The binder covered a surface formed by a helix near the target's N-terminus, an exposed strand edge and a neighbouring patch of nonpolar side chains, with charged residues around the rim. The target was a DUF4262 domain-containing protein from Sphingorhabdus, and the binder was a 73-residue minibinder. All structures and binding outcomes here were computed, and experiments might show otherwise.

Target sequence: MSLKGKPQADPLDQSYLDKIEKYGHAVMSVADRVDEPTGEPNFSYSTGAYESYGAPELIIFGLSSDMHHRIINEFYFRWNDGTQFILGEEVTEFLEGYPVVFVEAGDRAALDYMNFTRWYYEGEPFPVWQIFWPGVNSRKFPWEEDCPKEIIDAQPDLTAQGFANLRKA

Starting binder sequence: SFLDLVEAEADEDNEYVTVRPDKEKGAEYDPDSGNYVTLKVPAPDDFDPDNLASPASRAFLESVVRHYHERGI

Predicted complex (target, then binder):
């Protein structure tokens, strides 16, 4: 059950509904301030894609808001064009020169970060995949041995399995 | 007023608006008000990036800040 077709008095709420109706999904981005940063990682997430496309909702951390938007929108473009993405498999052409990996997220992603998505689905559950990217020099993903701390810290572990279990696989 | 503490700009196709603290107008760090982050959110069709004081743009920007403060992002 969703808020699709249910007019909202609040302008931001209505803007979200309009975007989802027009394109199938919307993206929220939160970025740290540039000139006195708090150190919290940037993040972006989708709303509406599960209902519209049968796709997982997406969350990504630690890059610029513009990069996050491009990655999320490219995912759904390829999903709607028939691409079948495989969890845990490296995929090119989302980041220039680097692969990304999609991993199933657990409940903490929705509960702690995806307020608009939970609002849209009226508290009903939805599938979430987290998008990960590797360190520039190390080429290591956060669950891999010797991944630099700053790369790990930029990408909170919201995975259903946990980084420790991903490393073993 | 509120509009003295934020700046906003639409993307090239007016689909999304970036809202951030306006440090030149004295916006200061305040985790309870959202003055410490930059948000990129869906833009309403009637958002006017060249006139943030317009009634529609003002109502939208106030709702962005209210969401961050009261309802969560």
């Amino acid at each position: 059950m969703s808020l699709k077709g249910k007019p909202q008095a609040d302008p931001l709420d209505q803007s979200y509904l309009d975007k989802i109706e027009k394109y199938g999904h919307a993206v929220m981005s939160v970025a740290d301030r540039v000139d006195e940063p708090t150190g919290e990682p940037n993040f972006s997430y989708s709303t509406g894609a599960y209902e519209s496309y049968g796709a997982p909702e997406l969350i990504i951390f630690g890059l610029s808001s513009d990069m996050h938007h491009r990655i999320i929108n490219e995912f759904y473009f390829r999903w709607n064009d028939g691409t079948q993405f495989i969890l845990g498999e490296e995929v090119t052409e989302f980041l220039e020169g680097y692969p990304v990996v999609f991993v199933e997220a657990g409940d903490r992603a929705a509960l702690d970060y995806m307020n608009f998505t939970r609002w849209y689905y009226e508290g009903e559950p939805f599938p979430v995949w987290q998008i990960f990217w590797p360190g520039v020099n190390s080429r290591k993903f956060p669950w891999e041995e010797d991944c630099p701390k700053e790369i790990i810290d930029a990408q909170p572990d919201l995975t259903a399995q946990g980084f420790a279990n991903l490393r073993k696989a | 007023s509120f509009l003295d503490l934020v700046e906003a700009e639409a993307d090239e196709d007016n689909e999304y608006v970036t809202v951030r603290p306006d440090k030149e107008k004295g916006a200061e760090y305040d985790p309870d008000s959202g003055n410490y982050v930059t948000l990129k959110v869906p833009a309403p069709d009637d958002f006017d990036p060249d006139n943030l004081a317009s009634p529609a743009s003002r109502a939208f920007l106030e709702s962005v800040v209210r969401h961050y403060h009261e309802r969560g992002i």

In the starting model, the backbones of binder T38 and K40 paired with the target strand at A31 and S29. Binder V41, F60, V64 and H67 gathered around target L12. Each trial made swaps in the parent sequence, meaning the best binder up to that point.

## Trial 1: E15F and R71A

Binder E15, in a loop, formed salt bridges with target K19 and K22 and a hydrogen bond with Y23. R71, in the binder helix, paired with target D13. With E15F and R71A applied, binding was predicted to go down sharply, and the parent sequence was kept.

The variant could not be placed reliably on the target. Removing complementary charges was a likely cause, although the effects of the two swaps could not be separated.

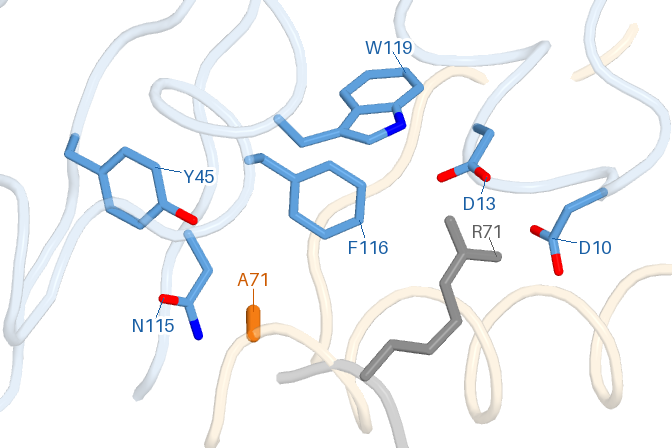
R71A is shown with target D10, D13, Y45 and F116, with the old side chain gray, the new one orange and target residues blue. The close-ups each come from a single predicted structure, whose polar contacts are dashed; the text follows the consensus of the predictions, so the two can differ.

## Trial 2: L5R and K25P

Binder L5 and K25 lay in loops and had no lasting contact with the target. The L5R and K25P variant was predicted to leave the binder better able to bind, and it became the parent sequence.

Neither new side chain engaged the target, but binder G34 gained backbone hydrogen bonds with target V34 and D35. Proline restricts the backbone and may have helped position a nearby loop, though either swap could have been responsible.

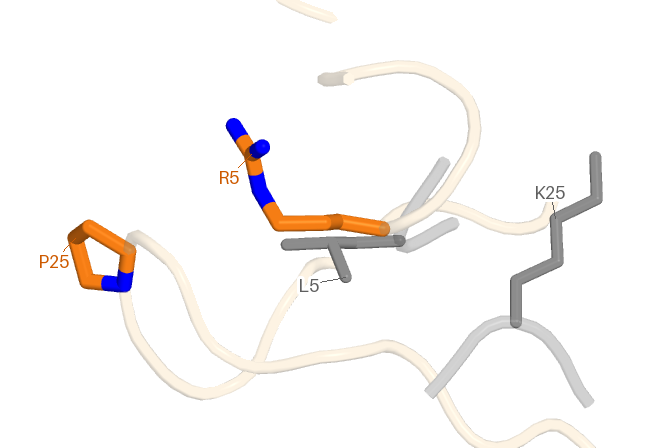
K25P and L5R are shown, with no target residue near enough to draw.

## Trial 3: S33A and R66V

Binder loop residue S33 grazed target D35, while helix residue R66 formed a salt bridge with target D10. Under S33A and R66V, the modelled interaction was essentially unaffected, and neither swap was carried forward.

A33 still grazed target D35, and V66 made no stable contact. Hydrogen bonds from binder A43 to target S15 and from binder S63 to target D10 disappeared, as did a close approach between the positive charges of binder K23 and target R33. The R66 salt bridge appeared dispensable.

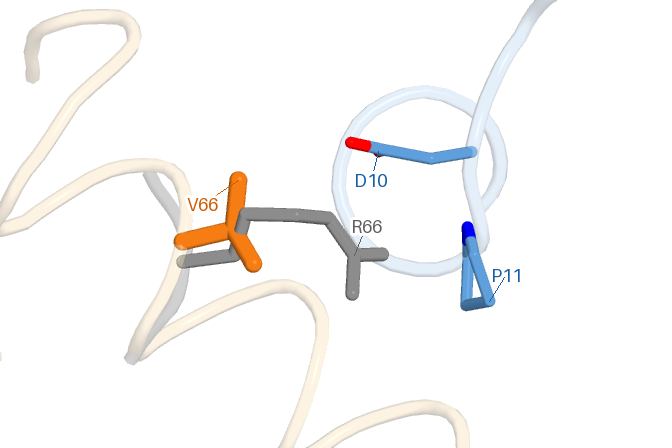
R66V is shown with target D10 and P11.

## Trial 4: N35K

Binder N35, in a loop, made only glancing contact with target R33, D35 and E36. Were N35K adopted, the target was expected to be held far more weakly, so the parent sequence stayed.

The binder shifted, leaving K35 in faint contact with target D13 and breaking the salt bridge between binder E15 and target K22. Asparagine may have supported a turn that suited lysine poorly, but its sparse contacts did not explain so large an effect.

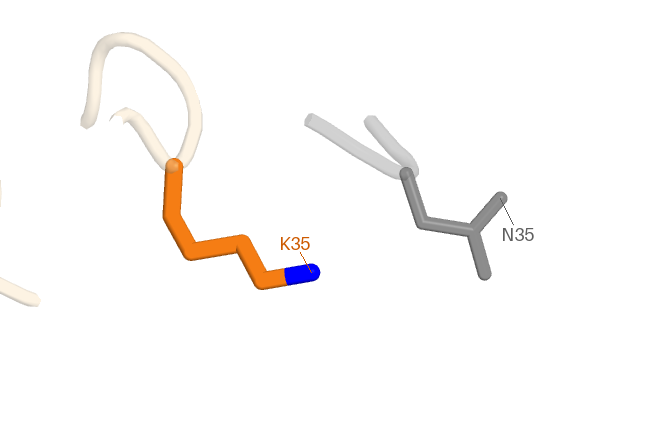
N35K is shown, with no target residue within drawing range.

## Trial 5: S33M and I73M

Binder S33 brushed target D35. The binder's last residue, I73, rested against target M28 and V30, and its backbone hydrogen-bonded to Y45. With S33M and I73M, the predicted hold on the target was about unchanged, and the parent sequence was retained.

M73 kept the contacts with target M28 and Y45 and exchanged V30 for F116. M33 grazed target V34, and binder G34 lost its bond to target D35. The nonpolar patch seemed able to accommodate a different hydrophobic shape.

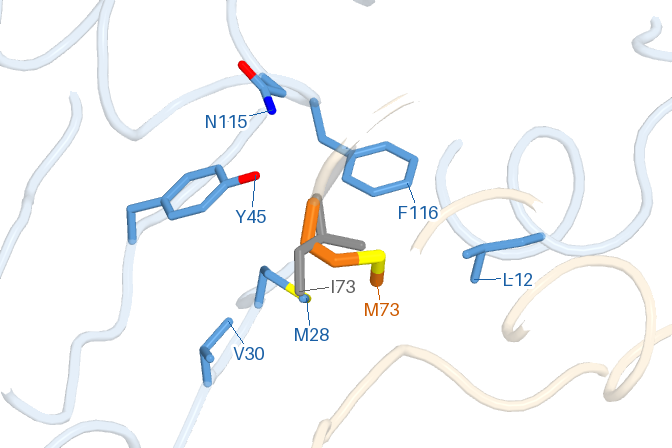
I73M is shown with target M28, V30, Y45 and F116.

## Trial 6: L39F and G72W

L39, on the binder's pairing strand, lay against target V30, and the backbone of loop residue G72 hydrogen-bonded to target N115. With L39F and G72W applied, binding was predicted to go down, and both swaps were dropped.

F39 lay against target A31 instead, while W72 contacted target K6 and N115 without the former hydrogen bond. Binder G34 lost its backbone bonds to target V34 and D35. One or both bulky rings may have disturbed the fit.

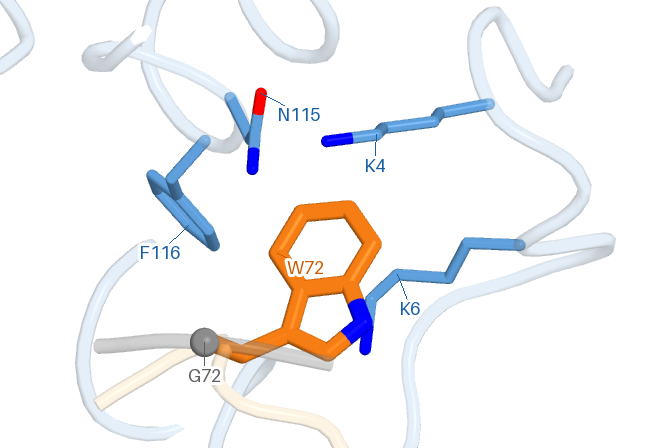
G72W is shown with target K4, K6, N115 and F116.

## Trial 7: A59W

A59, in the binder helix, only just reached target P11. The A59W variant was predicted to leave the binder about as able to bind as before, and it was not kept.

The tryptophan settled against target P11. Aromatic rings often pack well with proline, but this contact was perhaps too peripheral to matter.

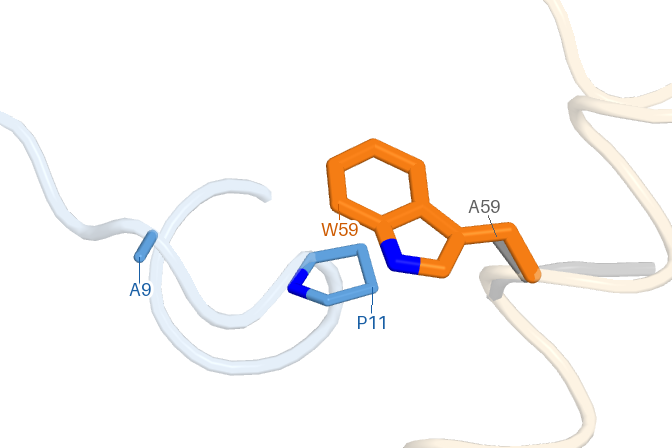
A59W is shown with target A9 and P11.

## Trial 8: P42G and H67L

P42, at the end of the binder's pairing strand, nestled against target S15, Y16 and K19, with a backbone hydrogen bond to S15. Binder helix residue H67 hydrogen-bonded to target D10 and also contacted L12 and F116. Under P42G and H67L, the modelled interaction was strongly disfavoured, and the parent sequence stood.

The binder docked differently, with G42 skimming target A31, R33 and D35 and L67 against target V34. Greater backbone freedom at position 42, loss of the histidine's contacts, or both may have undermined the original arrangement.

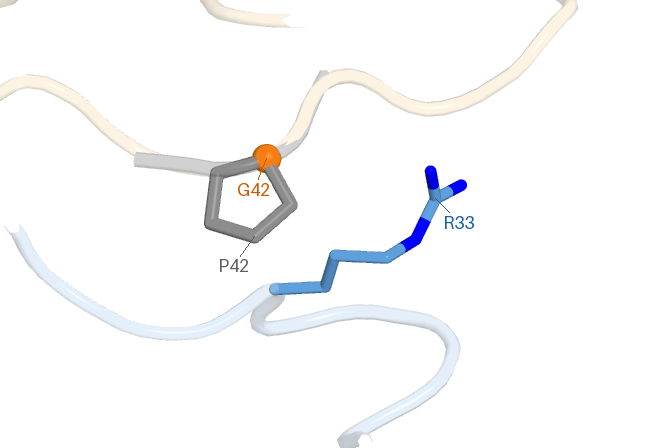
P42G is shown with target R33.

## Trial 9: F60N

F60, in the binder helix, covered target P11 and L12. Were F60N adopted, the target was expected to be held much more weakly, and phenylalanine was retained.

No dependable bound arrangement emerged. A small polar amide was probably a poor cover for these nonpolar residues, and it may also have weakened the binder's own packing.

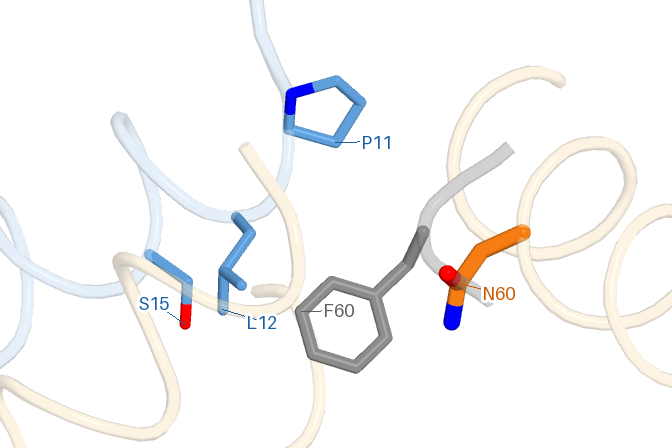
F60N is shown with target P11, L12 and S15.

## Trial 10: E15A and S63R

Binder E15 engaged target K19, K22 and Y23. S63, in the binder helix, sat against target P11 and hydrogen-bonded to D10 and the backbone of L12. With E15A and S63R, the predicted hold on the target loosened greatly, and the swaps were discarded.

The variant's position on the target was too uncertain to assign contacts. Alanine removed the negative charge facing the target lysines, and arginine may have crowded a space that fitted serine. Either could have accounted for the result.

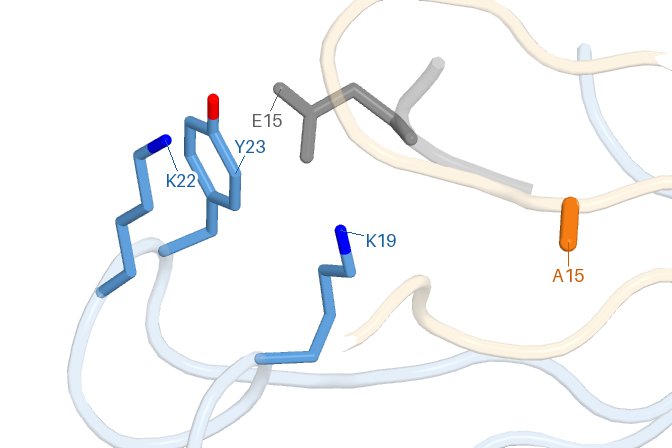
E15A is shown with target K19, K22 and Y23.

## Trial 11: V41E and I73V

Binder strand residue V41 contacted target L12 and M28, while the terminal I73 contacted target M28, V30 and Y45. With V41E and I73V applied, binding was predicted to fall steeply, leaving the parent sequence in place.

The complex had no well-defined arrangement. Burying a carboxylate among nonpolar side chains is costly, which made V41E the likelier cause, but a contribution from the shorter side chain at position 73 was not excluded.

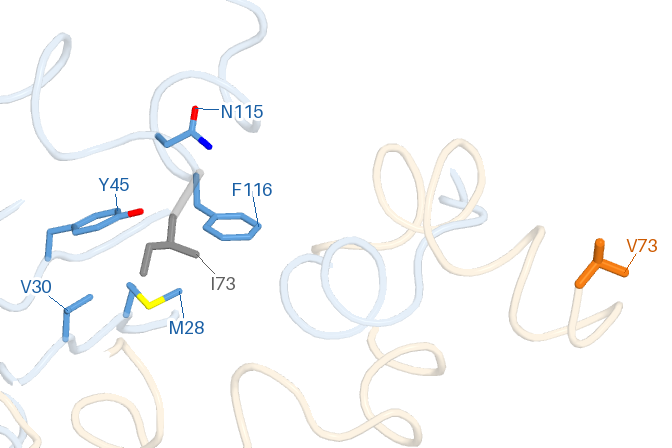
I73V is shown with target M28, V30, Y45 and F116.

## Trial 12: P21F

P21, in the binder's second strand, had no persistent contact with the target. The P21F variant was predicted to leave the binder better able to bind. It became the parent sequence, carrying L5R and K25P with it.

F21 made no lasting target contact either, but binder K23 gained a salt bridge with target D32 and no longer sat near the like charge of target R33. Binder Y36 came to rest against that arginine, while binder G34 lost its backbone bonds to target V34 and D35. The swap probably acted indirectly, reshaping this part of the binder for a better match of charges and packing.

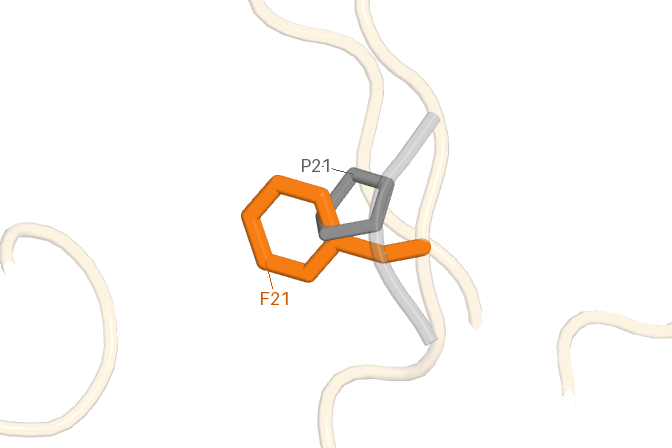
P21F is shown, with no target residue near enough to draw.

## Trial 13: I73R

Binder I73 lay on target M28 and V30, with its backbone bonded to Y45. Under I73R, the modelled interaction was disfavoured, and isoleucine stayed.

R73 reached target V30, F43 and Y113, formed a salt bridge with E40 and made a backbone bond to N115. Binder L39 gained contact with target M28, and binder R71 with target N115. However, position 73 gave up target M28 and Y45, and binder H67 lost its hydrogen bond to target D10. The new contacts apparently did not make up for a nonpolar side chain seated on the patch.

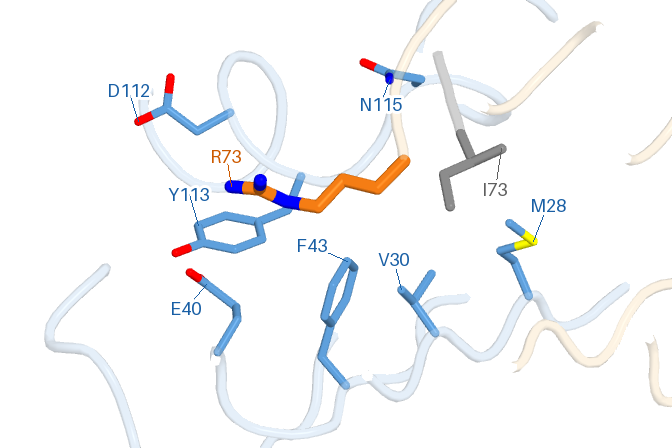
I73R is shown with target M28, V30, E40, F43, Y113 and N115.

## Trial 14: F60L and R66A

In the binder helix, F60 covered target P11 and L12, and R66 paired with target D10. Were F60L and R66A adopted, the target was expected to be held about equally tightly, so the parent sequence remained.

L60 kept contact with target L12 but not P11, A66 had no stable partner, and binder A43 lost its bond to target S15. Set beside F60N, this suggested that nonpolar character mattered more at position 60 than an aromatic ring. R66 again appeared expendable.

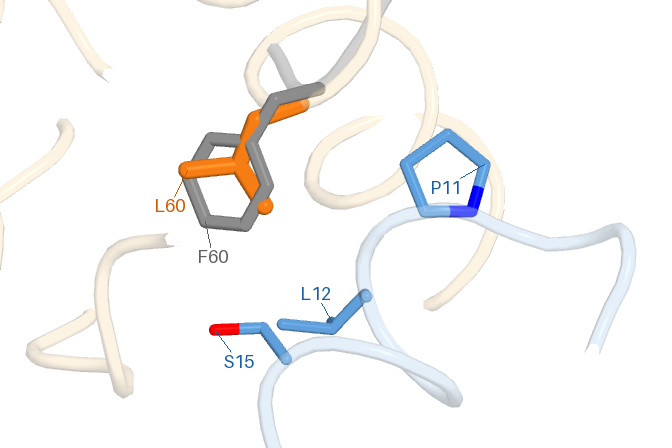
F60L is shown with target P11, L12 and S15.

## Trial 15: E15D

From its loop, binder E15 formed salt bridges with target K19 and K22 and both leaned on and hydrogen-bonded to Y23. With E15D, the predicted hold on the target was essentially unchanged, and glutamate was kept.

The shorter aspartate preserved the interactions with target K19 and Y23 but lost K22. An acid reaching K19 and Y23 therefore seemed sufficient.

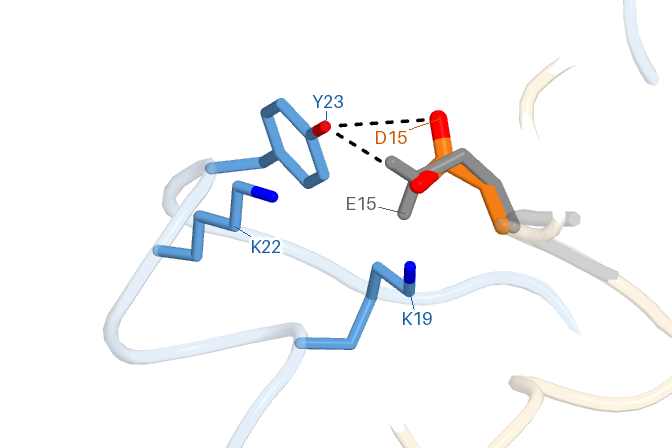
E15D is shown with target K19, K22 and Y23.

## Trial 16: P42A

Binder strand residue P42 fitted against target S15, Y16 and K19. With P42A applied, binding was predicted to stay roughly flat, and the swap was not carried forward.

A42 kept the backbone bond to target S15, added one to Y16 and still lay against Y16 and K19. Binder V41 also gained contact with target Y16. Unlike proline, alanine has a backbone NH to donate, which may have offset the loss of the ring.

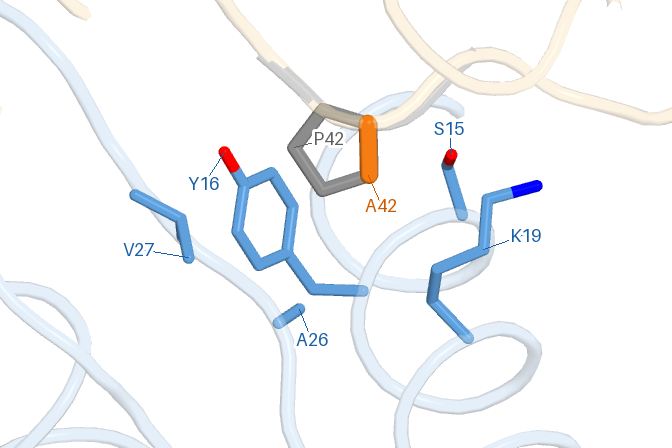
P42A is shown with target S15, Y16, K19, A26 and V27.

## Trial 17: F60W

Binder helix residue F60 sat over target P11 and L12. The F60W variant was predicted to leave the binder less able to bind, and the parent sequence was kept.

W60 retained those contacts and hydrogen-bonded to target S15. However, binder A43 and S63 lost their bonds to target S15 and D10, respectively, and binder D45 approached the like charge of target D18. The same bonds had been lost without evident cost in trial 3, so crowding by the larger ring or the new repulsion was a more plausible cause.

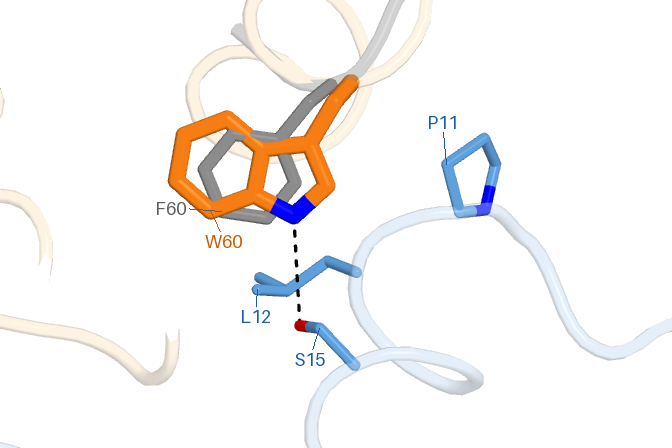
F60W is shown with target P11, L12 and S15.

## The final design

The best design carried L5R, P21F and K25P. It was predicted to bind far better than the starting binder, with a confidently modelled interface, although none of the changed side chains made lasting contact with the target.

Final binder sequence: SFLDRVEAEADEDNEYVTVRFDKEPGAEYDPDSGNYVTLKVPAPDDFDPDNLASPASRAFLESVVRHYHERGI

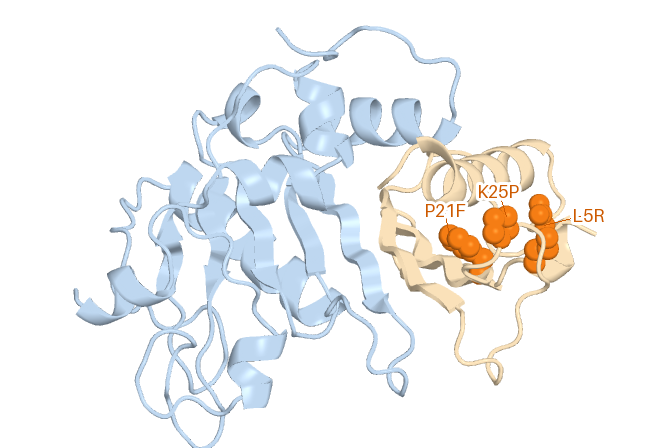
The final complex is shown with the target pale blue, the binder pale orange and the side chains changed by L5R, P21F and K25P as orange spheres.

## What the target asked of a binder

The predictions favoured a binder strand whose backbone paired through Y36, T38 and K40 with target R33, A31 and S29. Beside it, nonpolar side chains at binder positions 39, 41, 60, 64 and 73 covered target P11, L12, M28 and V30. Phenylalanine or leucine suited position 60, and isoleucine or methionine suited position 73, though both alternatives were tested alongside other swaps. Binder position 42 accepted proline or alanine, and positions 33, 59 and 66 were tolerant.

At the rim, the favoured designs kept an acid at binder position 15 facing target K19 and Y23, and binder S63 and H67 beside target D10. The predicted gains came from swaps outside the interface that seemed to improve the fit along target D32 to D35.

The predictions argued against asparagine or tryptophan at binder position 60, arginine at 73 and lysine at 35. Less certainly, because the swaps came in pairs, they also argued against a charge at 41, added bulk at 39, 63 or 72, glycine at 42 together with leucine at 67, and loss of the acid at 15.